Mutating a minibinder against ribosomal protein bS6

The surface this minibinder covers on bS6, a protein of the small ribosomal subunit, is built around a set of beta strands. Hydrophobic and aromatic side chains lie there among positively charged ones, bordered by a loop and a stretch of helix. The binder is a helical protein of 63 residues.

Target sequence: MPLYEHVLIARQDLSNAQAESLVEHFGTVLSDNGGTLVDSEYWGVKTMAYKIKKNRKGHYAMMRTDAPAPAVQEMERLMRLHDDVMRVMTIKVDAHEDGPSVQMQKRDERRERR

Starting binder: GLRKEIDELYEYYGVDEIPARFAVQDYLEEEGINPEVLDYEISEALRRRIKRRVKEIIKELLQ

A model of the two together, with the target as the first chain:
Amino acid sequence: MPLYEHVLIARQDLSNAQAESLVEHFGTVLSDNGGTLVDSEYWGVKTMAYKIKKNRKGHYAMMRTDAPAPAVQEMERLMRLHDDVMRVMTIKVDAHEDGPSVQMQKRDERRERR
Amino acid sequence: GLRKEIDELYEYYGVDEIPARFAVQDYLEEEGINPEVLDYEISEALRRRIKRRVKEIIKELLQ
């Protein structure tokens, strides 16, 4: 089955727990449609806008998935309709990397410094 | 494909790939282009047009 990585951005005013629950929710949507959530990461609150004049922020999370295209399409459809999801991006990949992403390593470095 | 080439540009210039990828997705959608084109073969003219915009986005991110 195809492999994907997804990045979603949730609205800033959610708690960290609420943002993490969104990932769990969409993982369930994926599994109900025949896919598998292989792994996920919560990256924290980050500035989101490339062409930012106002520096918007949101909760960033990543999902590594193994799913048929229709399952991904249904999950994406529901993500775009969800009031708390601001942005979503899906990229098909050839293989999932083992272990934490670069984004998690950057987050953990900030925590160690305090 | 073109996606891999673009990812190599992000690494070469040291930009964060996540905001760059969102910016490229926005550009493609504004142009009426399905972002999936980055994963398969497309015309040389379209390929050059996309790469030119990607380099502009990288410059803007580096500022």

None of these binders has been made or assayed, so every structure and binding effect is a prediction. Each mutant is built on the running best and compared with it.

Problem: Binder Glu60, in helix 4, lies against the target's loop residue Tyr50 and hydrogen bonds to it. What does mutating glutamate 60 to glutamine do?

Solution: Computed binding goes up sharply, and this mutant becomes the running best. The binder shifts, and Gln60 trades the tyrosine for a backbone hydrogen bond with target Arg56. Binder Asp16 forms a salt bridge with target Lys46, while binder Glu17 takes over hydrogen bonding to target Gln103. Removing the charge may let the whole binder settle more favorably.

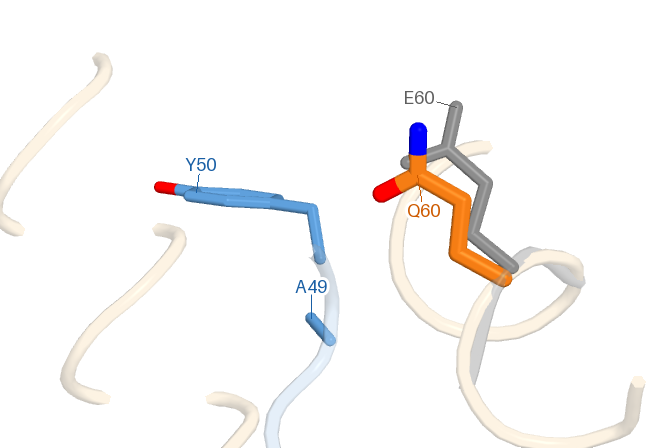
Glutamate 60 to glutamine, with the old binder laid onto the new pose, the old side chain gray, the new one orange, and target Ala49 and Tyr50 blue. These views use one predicted model apiece and draw its polar contacts as dashes; the discussion ignores those that don't recur across predictions.

Problem: Binder Asp39, in helix 3, has no steady contact with the target. How does aspartate 39 to phenylalanine fare?

Solution: Predicted binding is much weaker, and the model cannot place the binder with confidence. Target contacts do not explain this loss.

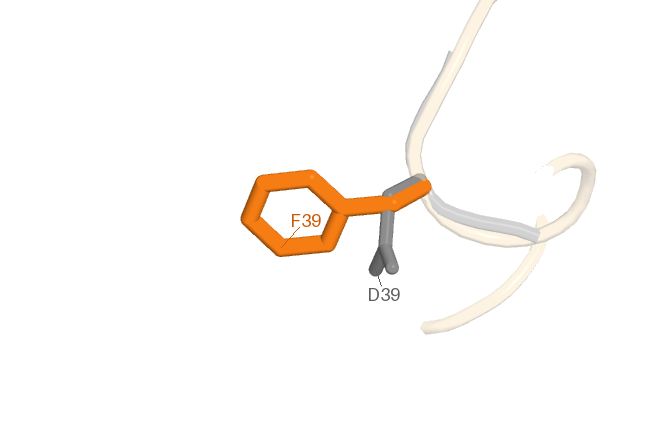
Aspartate 39 to phenylalanine, laid onto the earlier pose, with no target residue near enough to draw.

Problem: Binder Glu36, also in helix 3, likewise lacks a regular partner on the target. What follows from glutamate 36 to arginine?

Solution: The mutation is strongly disfavored by the calculation. Arg36 forms a salt bridge with target Glu76, but the binder shifts, and its Asp16 and Glu17 lose their bonds to target Lys46 and Gln103, respectively. The new charge pair seems to cost more than it returns.

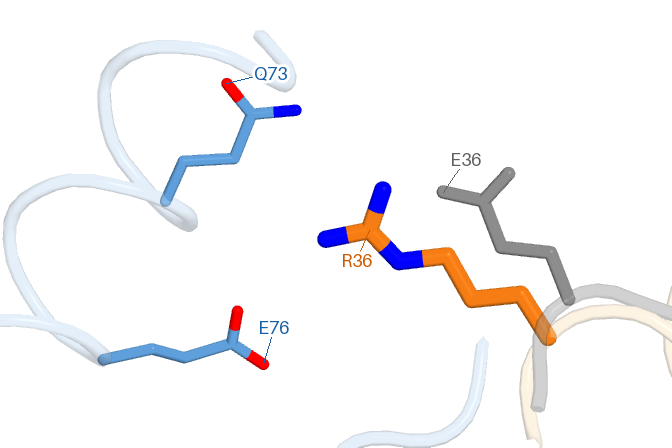
Glutamate 36 to arginine near target Gln73 and Glu76, with the old binder laid onto the new pose.

Problem: Binder Arg21, in helix 2, rests on Met89 in a target strand. What happens with arginine 21 to leucine?

Solution: Predicted affinity falls steeply. Leu21 only grazes the methionine, and binder Gln25 loses its hydrogen bond to the backbone of target Val88. Arginine's long side chain probably offers reach that leucine lacks, despite leucine's greater hydrophobicity.

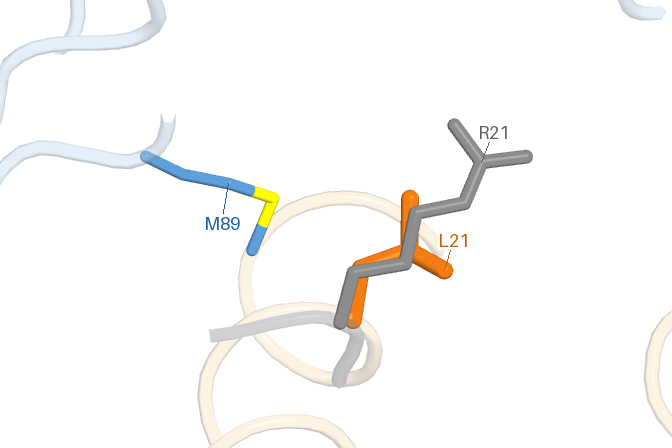
Arginine 21 to leucine beside target Met89.

Problem: Binder Glu17, in helix 2, hydrogen bonds to Gln103 and forms a salt bridge with Lys106, both in a target helix. What does glutamate 17 to histidine do?

Solution: This mutant is far less likely to bind, by the model, and no reliable pose emerges. Histidine is usually neutral, so it presumably cannot replace a carboxylate opposite lysine.

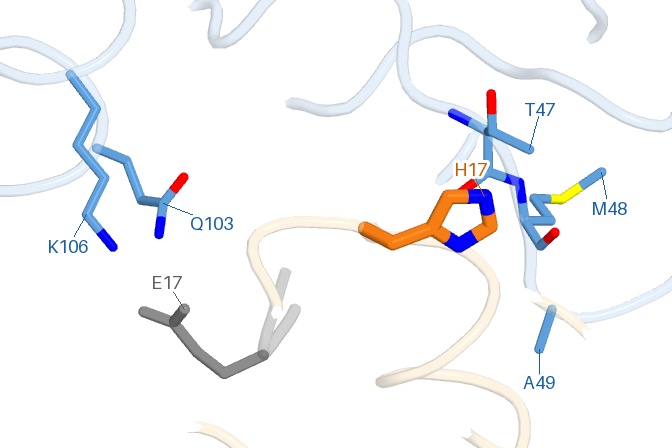
Glutamate 17 to histidine, laid onto the earlier pose, with target residues including Gln103 and Lys106.

Problem: Binder Phe22, in helix 2, nestles among the target's strand residues Val7, Ile9, Tyr60, Arg87, Val88 and Met89. How does phenylalanine 22 to leucine compare?

Solution: Computed binding goes down sharply, leaving the binder's position uncertain. Leucine remains hydrophobic, but probably cannot cover this patch as a broad, flat ring does.

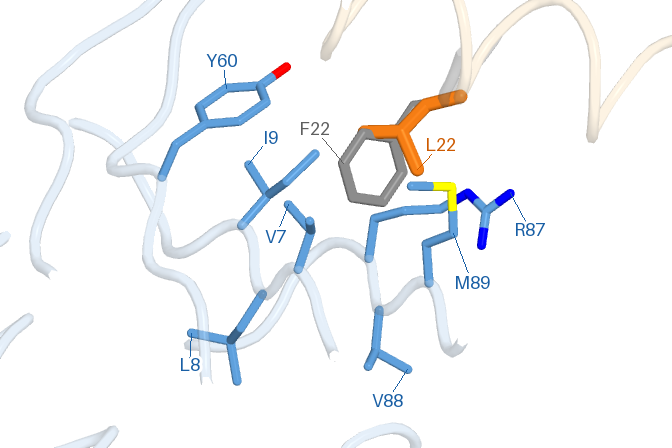
Phenylalanine 22 to leucine among target residues including Val7, Ile9, Tyr60 and Met89.

Problem: Starting again from binder Phe22 on that strand patch, what comes of phenylalanine 22 to proline?

Solution: Predicted binding is far weaker, with no dependable placement of the binder. Proline removes the aromatic ring and lacks the backbone hydrogen that helices use for bonding, so both packing and helix 2 may suffer.

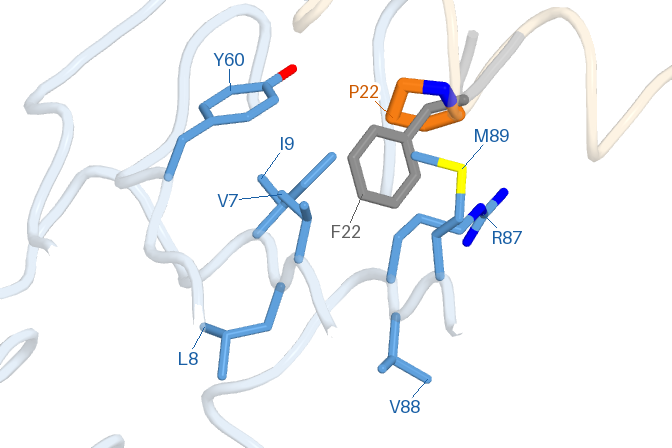
Phenylalanine 22 to proline, laid onto the earlier pose, near target Val7, Ile9, Tyr60 and Met89.

Problem: Binder Asp16, in a loop, lies against target Lys46 and forms a salt bridge with it. What is the effect of aspartate 16 to arginine?

Solution: Predicted affinity falls a long way, and the model settles on no convincing complex. The likely cause is that an attractive charge pair becomes two positive charges facing each other.

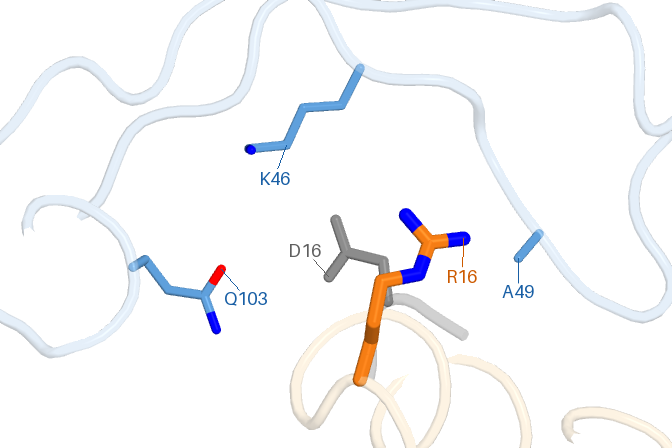
Aspartate 16 to arginine near target Lys46, Ala49 and Gln103.

Problem: Binder Glu17 engages target Gln103 and Lys106. What about glutamate 17 to tyrosine?

Solution: Computed binding goes down. Tyr17 leans on target Val102 instead, and binder Gln60 loses its backbone hydrogen bond with target Arg56. The new packing may only partly repay the lost polar bonds.

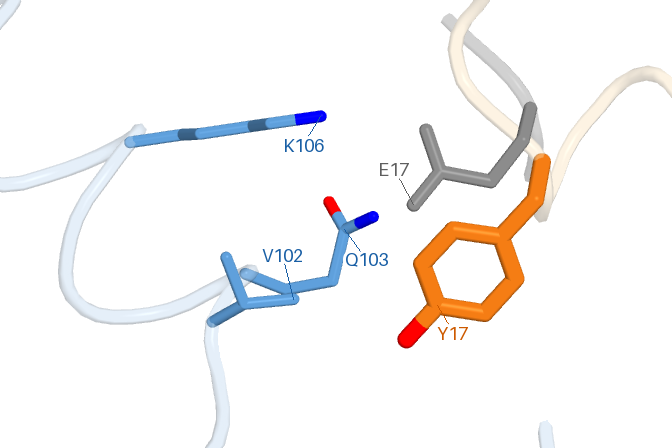
Glutamate 17 to tyrosine with target Val102, Gln103 and Lys106.

Problem: Binder Pro19, early in helix 2, sits against the ring of target Tyr60. How does proline 19 to glutamine turn out?

Solution: It is disfavored by the calculation. Gln19 hydrogen bonds to the backbone of target Thr47 and touches target Ala49, but the salt bridges from binder Asp16 and Glu17 both disappear. Proline's rigidity may help hold these neighboring acids in position.

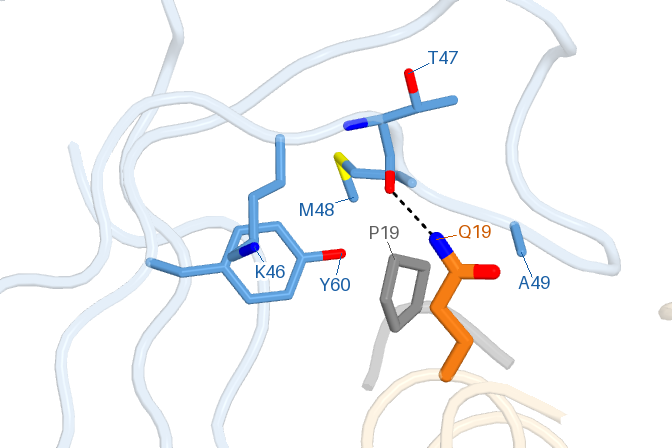
Proline 19 to glutamine near target Lys46, Thr47, Ala49 and Tyr60.

Problem: Binder Glu17 presents a carboxylate to target Gln103 and Lys106. What happens when it becomes an amide, in glutamate 17 to glutamine?

Solution: Predicted binding is much weaker. The pose shifts, and Gln17 keeps no lasting hold on the target. Since the two side chains are nearly the same size, charge is probably what matters.

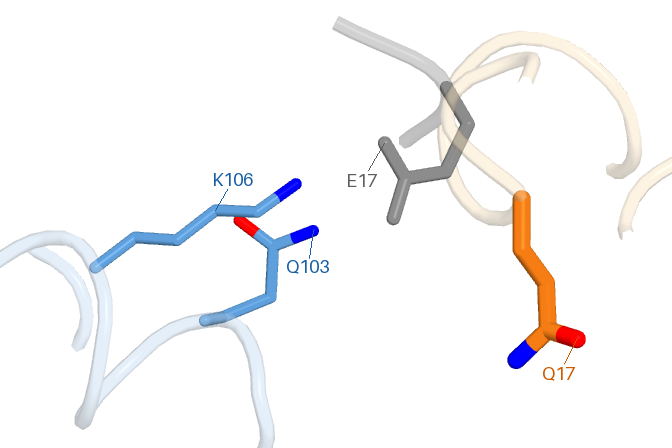
Glutamate 17 to glutamine with target Gln103 and Lys106.

Problem: In the running best, binder Arg53 in helix 4 only brushes target Tyr50. What does arginine 53 to methionine do?

Solution: By the model, the mutant is far less likely to bind, and its pose is unresolved. So faint a contact does not explain the size of the loss.

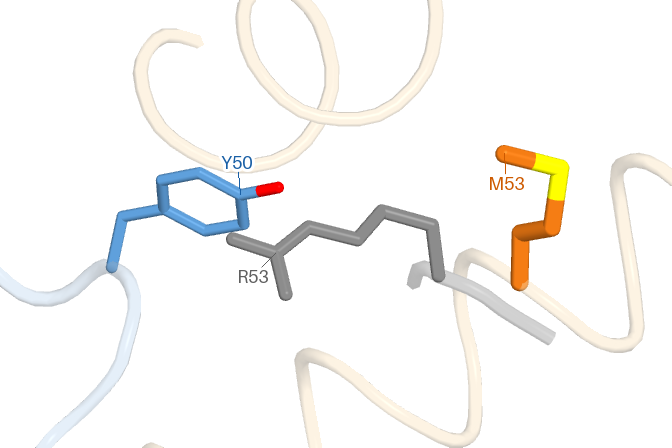
Arginine 53 to methionine beside target Tyr50.

Problem: Binder Glu17 reaches across to target Gln103 and Lys106. How does glutamate 17 to serine fare?

Solution: Predicted affinity falls sharply. Ser17 makes only glancing contact with target Gln103, and is probably too short, as well as uncharged, to engage the lysine.

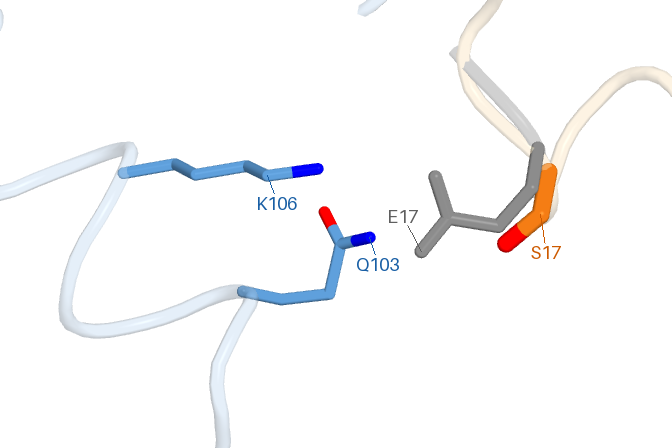
Glutamate 17 to serine with target Gln103 and Lys106.

Problem: Binder Gln60 makes a backbone hydrogen bond with Arg56 in the target's loop. What follows from glutamine 60 to leucine?

Solution: Predicted binding is stronger, and the leucine mutant becomes the running best. Leu60 lightly brushes target Ala49, Tyr50 and Arg56. These contacts hardly explain the gain, though a modest nonpolar side chain may cost less to shield from water at this edge.

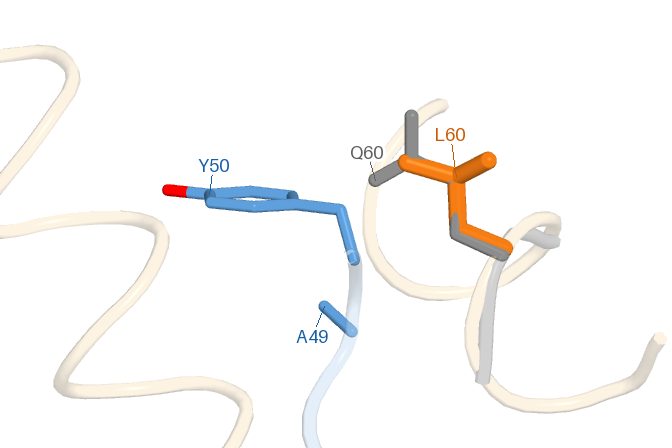
Glutamine 60 to leucine near target Ala49 and Tyr50.

Problem: Binder Phe22 still covers the target strands around Val7, Ile9 and Met89. What is the effect of phenylalanine 22 to histidine?

Solution: The calculation strongly disfavors it and yields no trustworthy pose. Histidine keeps a flat ring, but a smaller, polar one that likely suits this largely hydrophobic patch poorly.

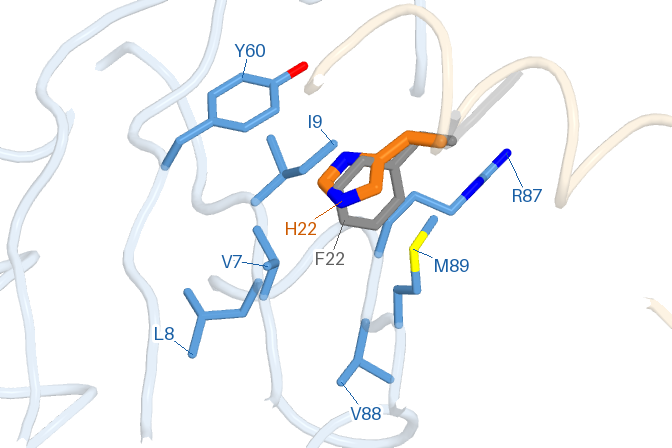
Phenylalanine 22 to histidine, laid onto the earlier pose, near target Val7, Ile9, Tyr60 and Met89.

Problem: Binder Ile18, in helix 2, fits against target Trp43, Tyr60 and Gln103. What does isoleucine 18 to leucine change?

Solution: Computed binding goes down. Leu18 keeps both aromatic partners but exchanges target Gln103 for Lys46, while binder Pro19 leaves that lysine and meets target Met48. The two side chains are isomers, so the position of the branch appears to matter.

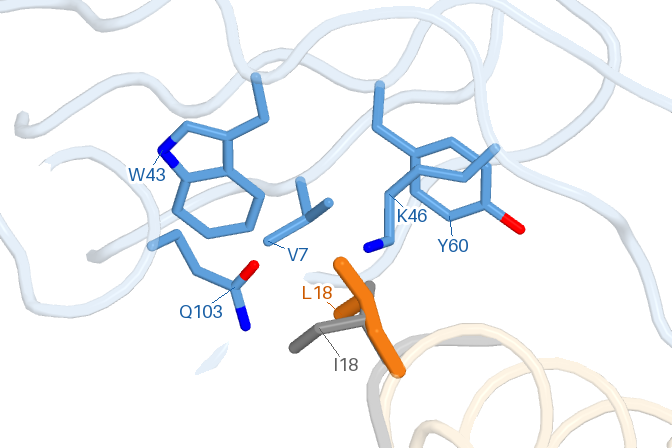
Isoleucine 18 to leucine among target Val7, Trp43, Lys46, Tyr60 and Gln103.

Problem: Binder Glu17 remains paired with target Gln103 and Lys106. What comes of glutamate 17 to lysine?

Solution: Predicted binding is far weaker. Lys17 finds no stable partner, the pose shifts, and binder Asp26 loses its hydrogen bond to target Tyr50. The lost salt bridge is a likely cause, perhaps compounded by repulsion from target Lys106.

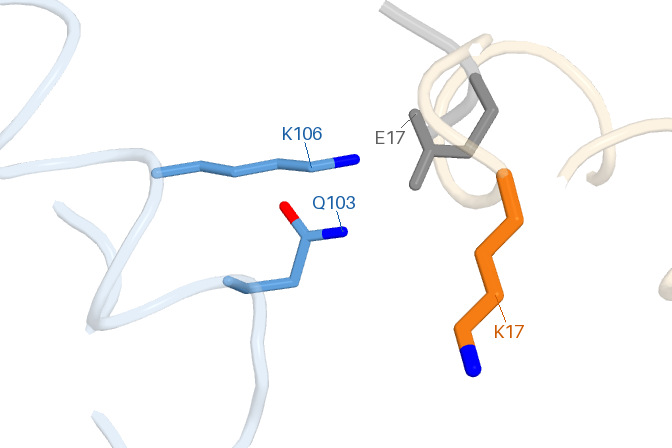
Glutamate 17 to lysine with target Gln103 and Lys106.

Problem: Binder Leu60 skims target Ala49, Tyr50 and Arg56. How does leucine 60 to tyrosine compare?

Solution: Predicted affinity falls steeply. Yet the new tyrosine presses against those same residues and hydrogen bonds to target Arg56, so the contacts do not explain the result. A busier interface does not guarantee a better prediction.

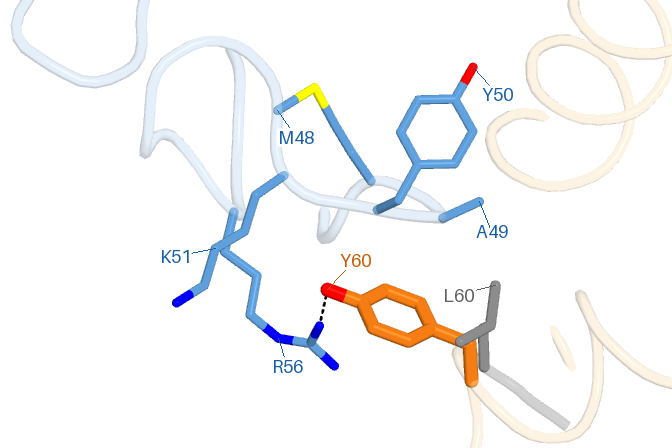
Leucine 60 to tyrosine near target residues including Ala49, Tyr50 and Arg56.

Problem: Binder Phe22 spans target Val7, Ile9, Tyr60, Arg87, Val88 and Met89. What happens with phenylalanine 22 to isoleucine?

Solution: The mutant is less likely to bind, by the model. Ile22 still meets target Ile9, Arg87 and Met89 but misses the rest, which suggests that it fills only part of the site. The contacts leave open why it costs less than leucine does on the earlier running best.

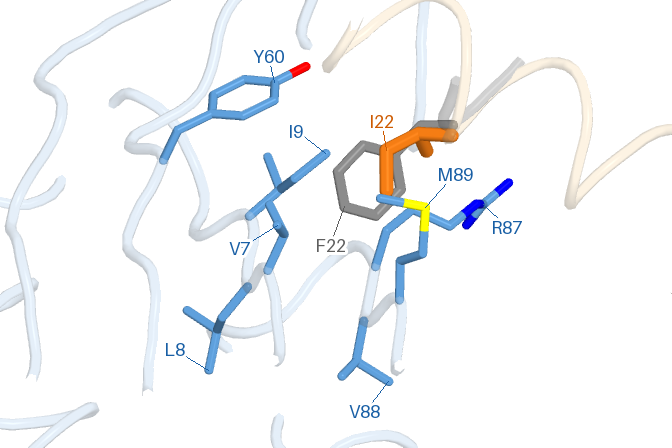
Phenylalanine 22 to isoleucine among target residues including Ile9, Arg87 and Met89.

The best design overall differs from the start only by glutamate 60 to leucine, reached by way of glutamine. Its predicted binding is far stronger than the starting binder's, and its interface is modelled with confidence.

Final binder: GLRKEIDELYEYYGVDEIPARFAVQDYLEEEGINPEVLDYEISEALRRRIKRRVKEIIKLLLQ

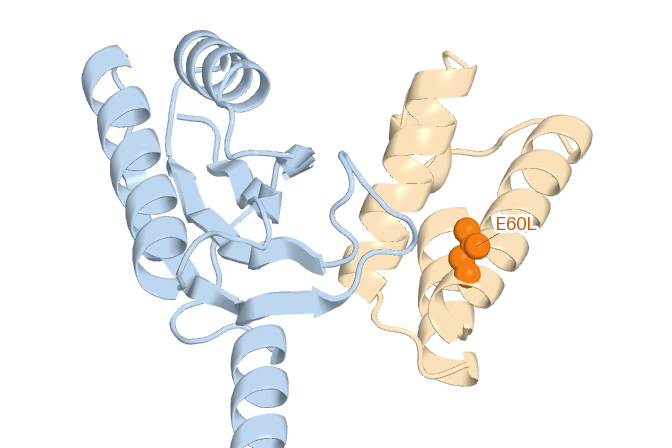
The whole final complex, with the target pale blue, the binder pale orange and the changed side chain, binder Leu60, as orange spheres.

The predictions favor an interface carried by binder helix 2 and the loop before it. Position 22 wants a large nonpolar ring over the target strands, and phenylalanine beats every replacement tried. Nearby, the model prefers isoleucine at 18 against target Trp43 and Tyr60, proline at 19, and the long arginine at 21 against target Met89. Binder Gln25 bonds to the backbone of target Val88, and binder Asp26 to target Arg87 and Tyr50, though no mutant probes either.

The calculation also favors acids at binder positions 16 and 17, facing target Lys46 and Lys106. At binder position 60 it prefers an uncharged side chain of moderate size, with leucine ahead of glutamine. It argues against neutralizing position 17, reversing either acid's charge, shrinking Phe22 or placing tyrosine at 60. Binder Glu36, Asp39 and Arg53 also look worth keeping, since the replacement tried at each greatly weakens predicted binding even though they have little or no contact with the target.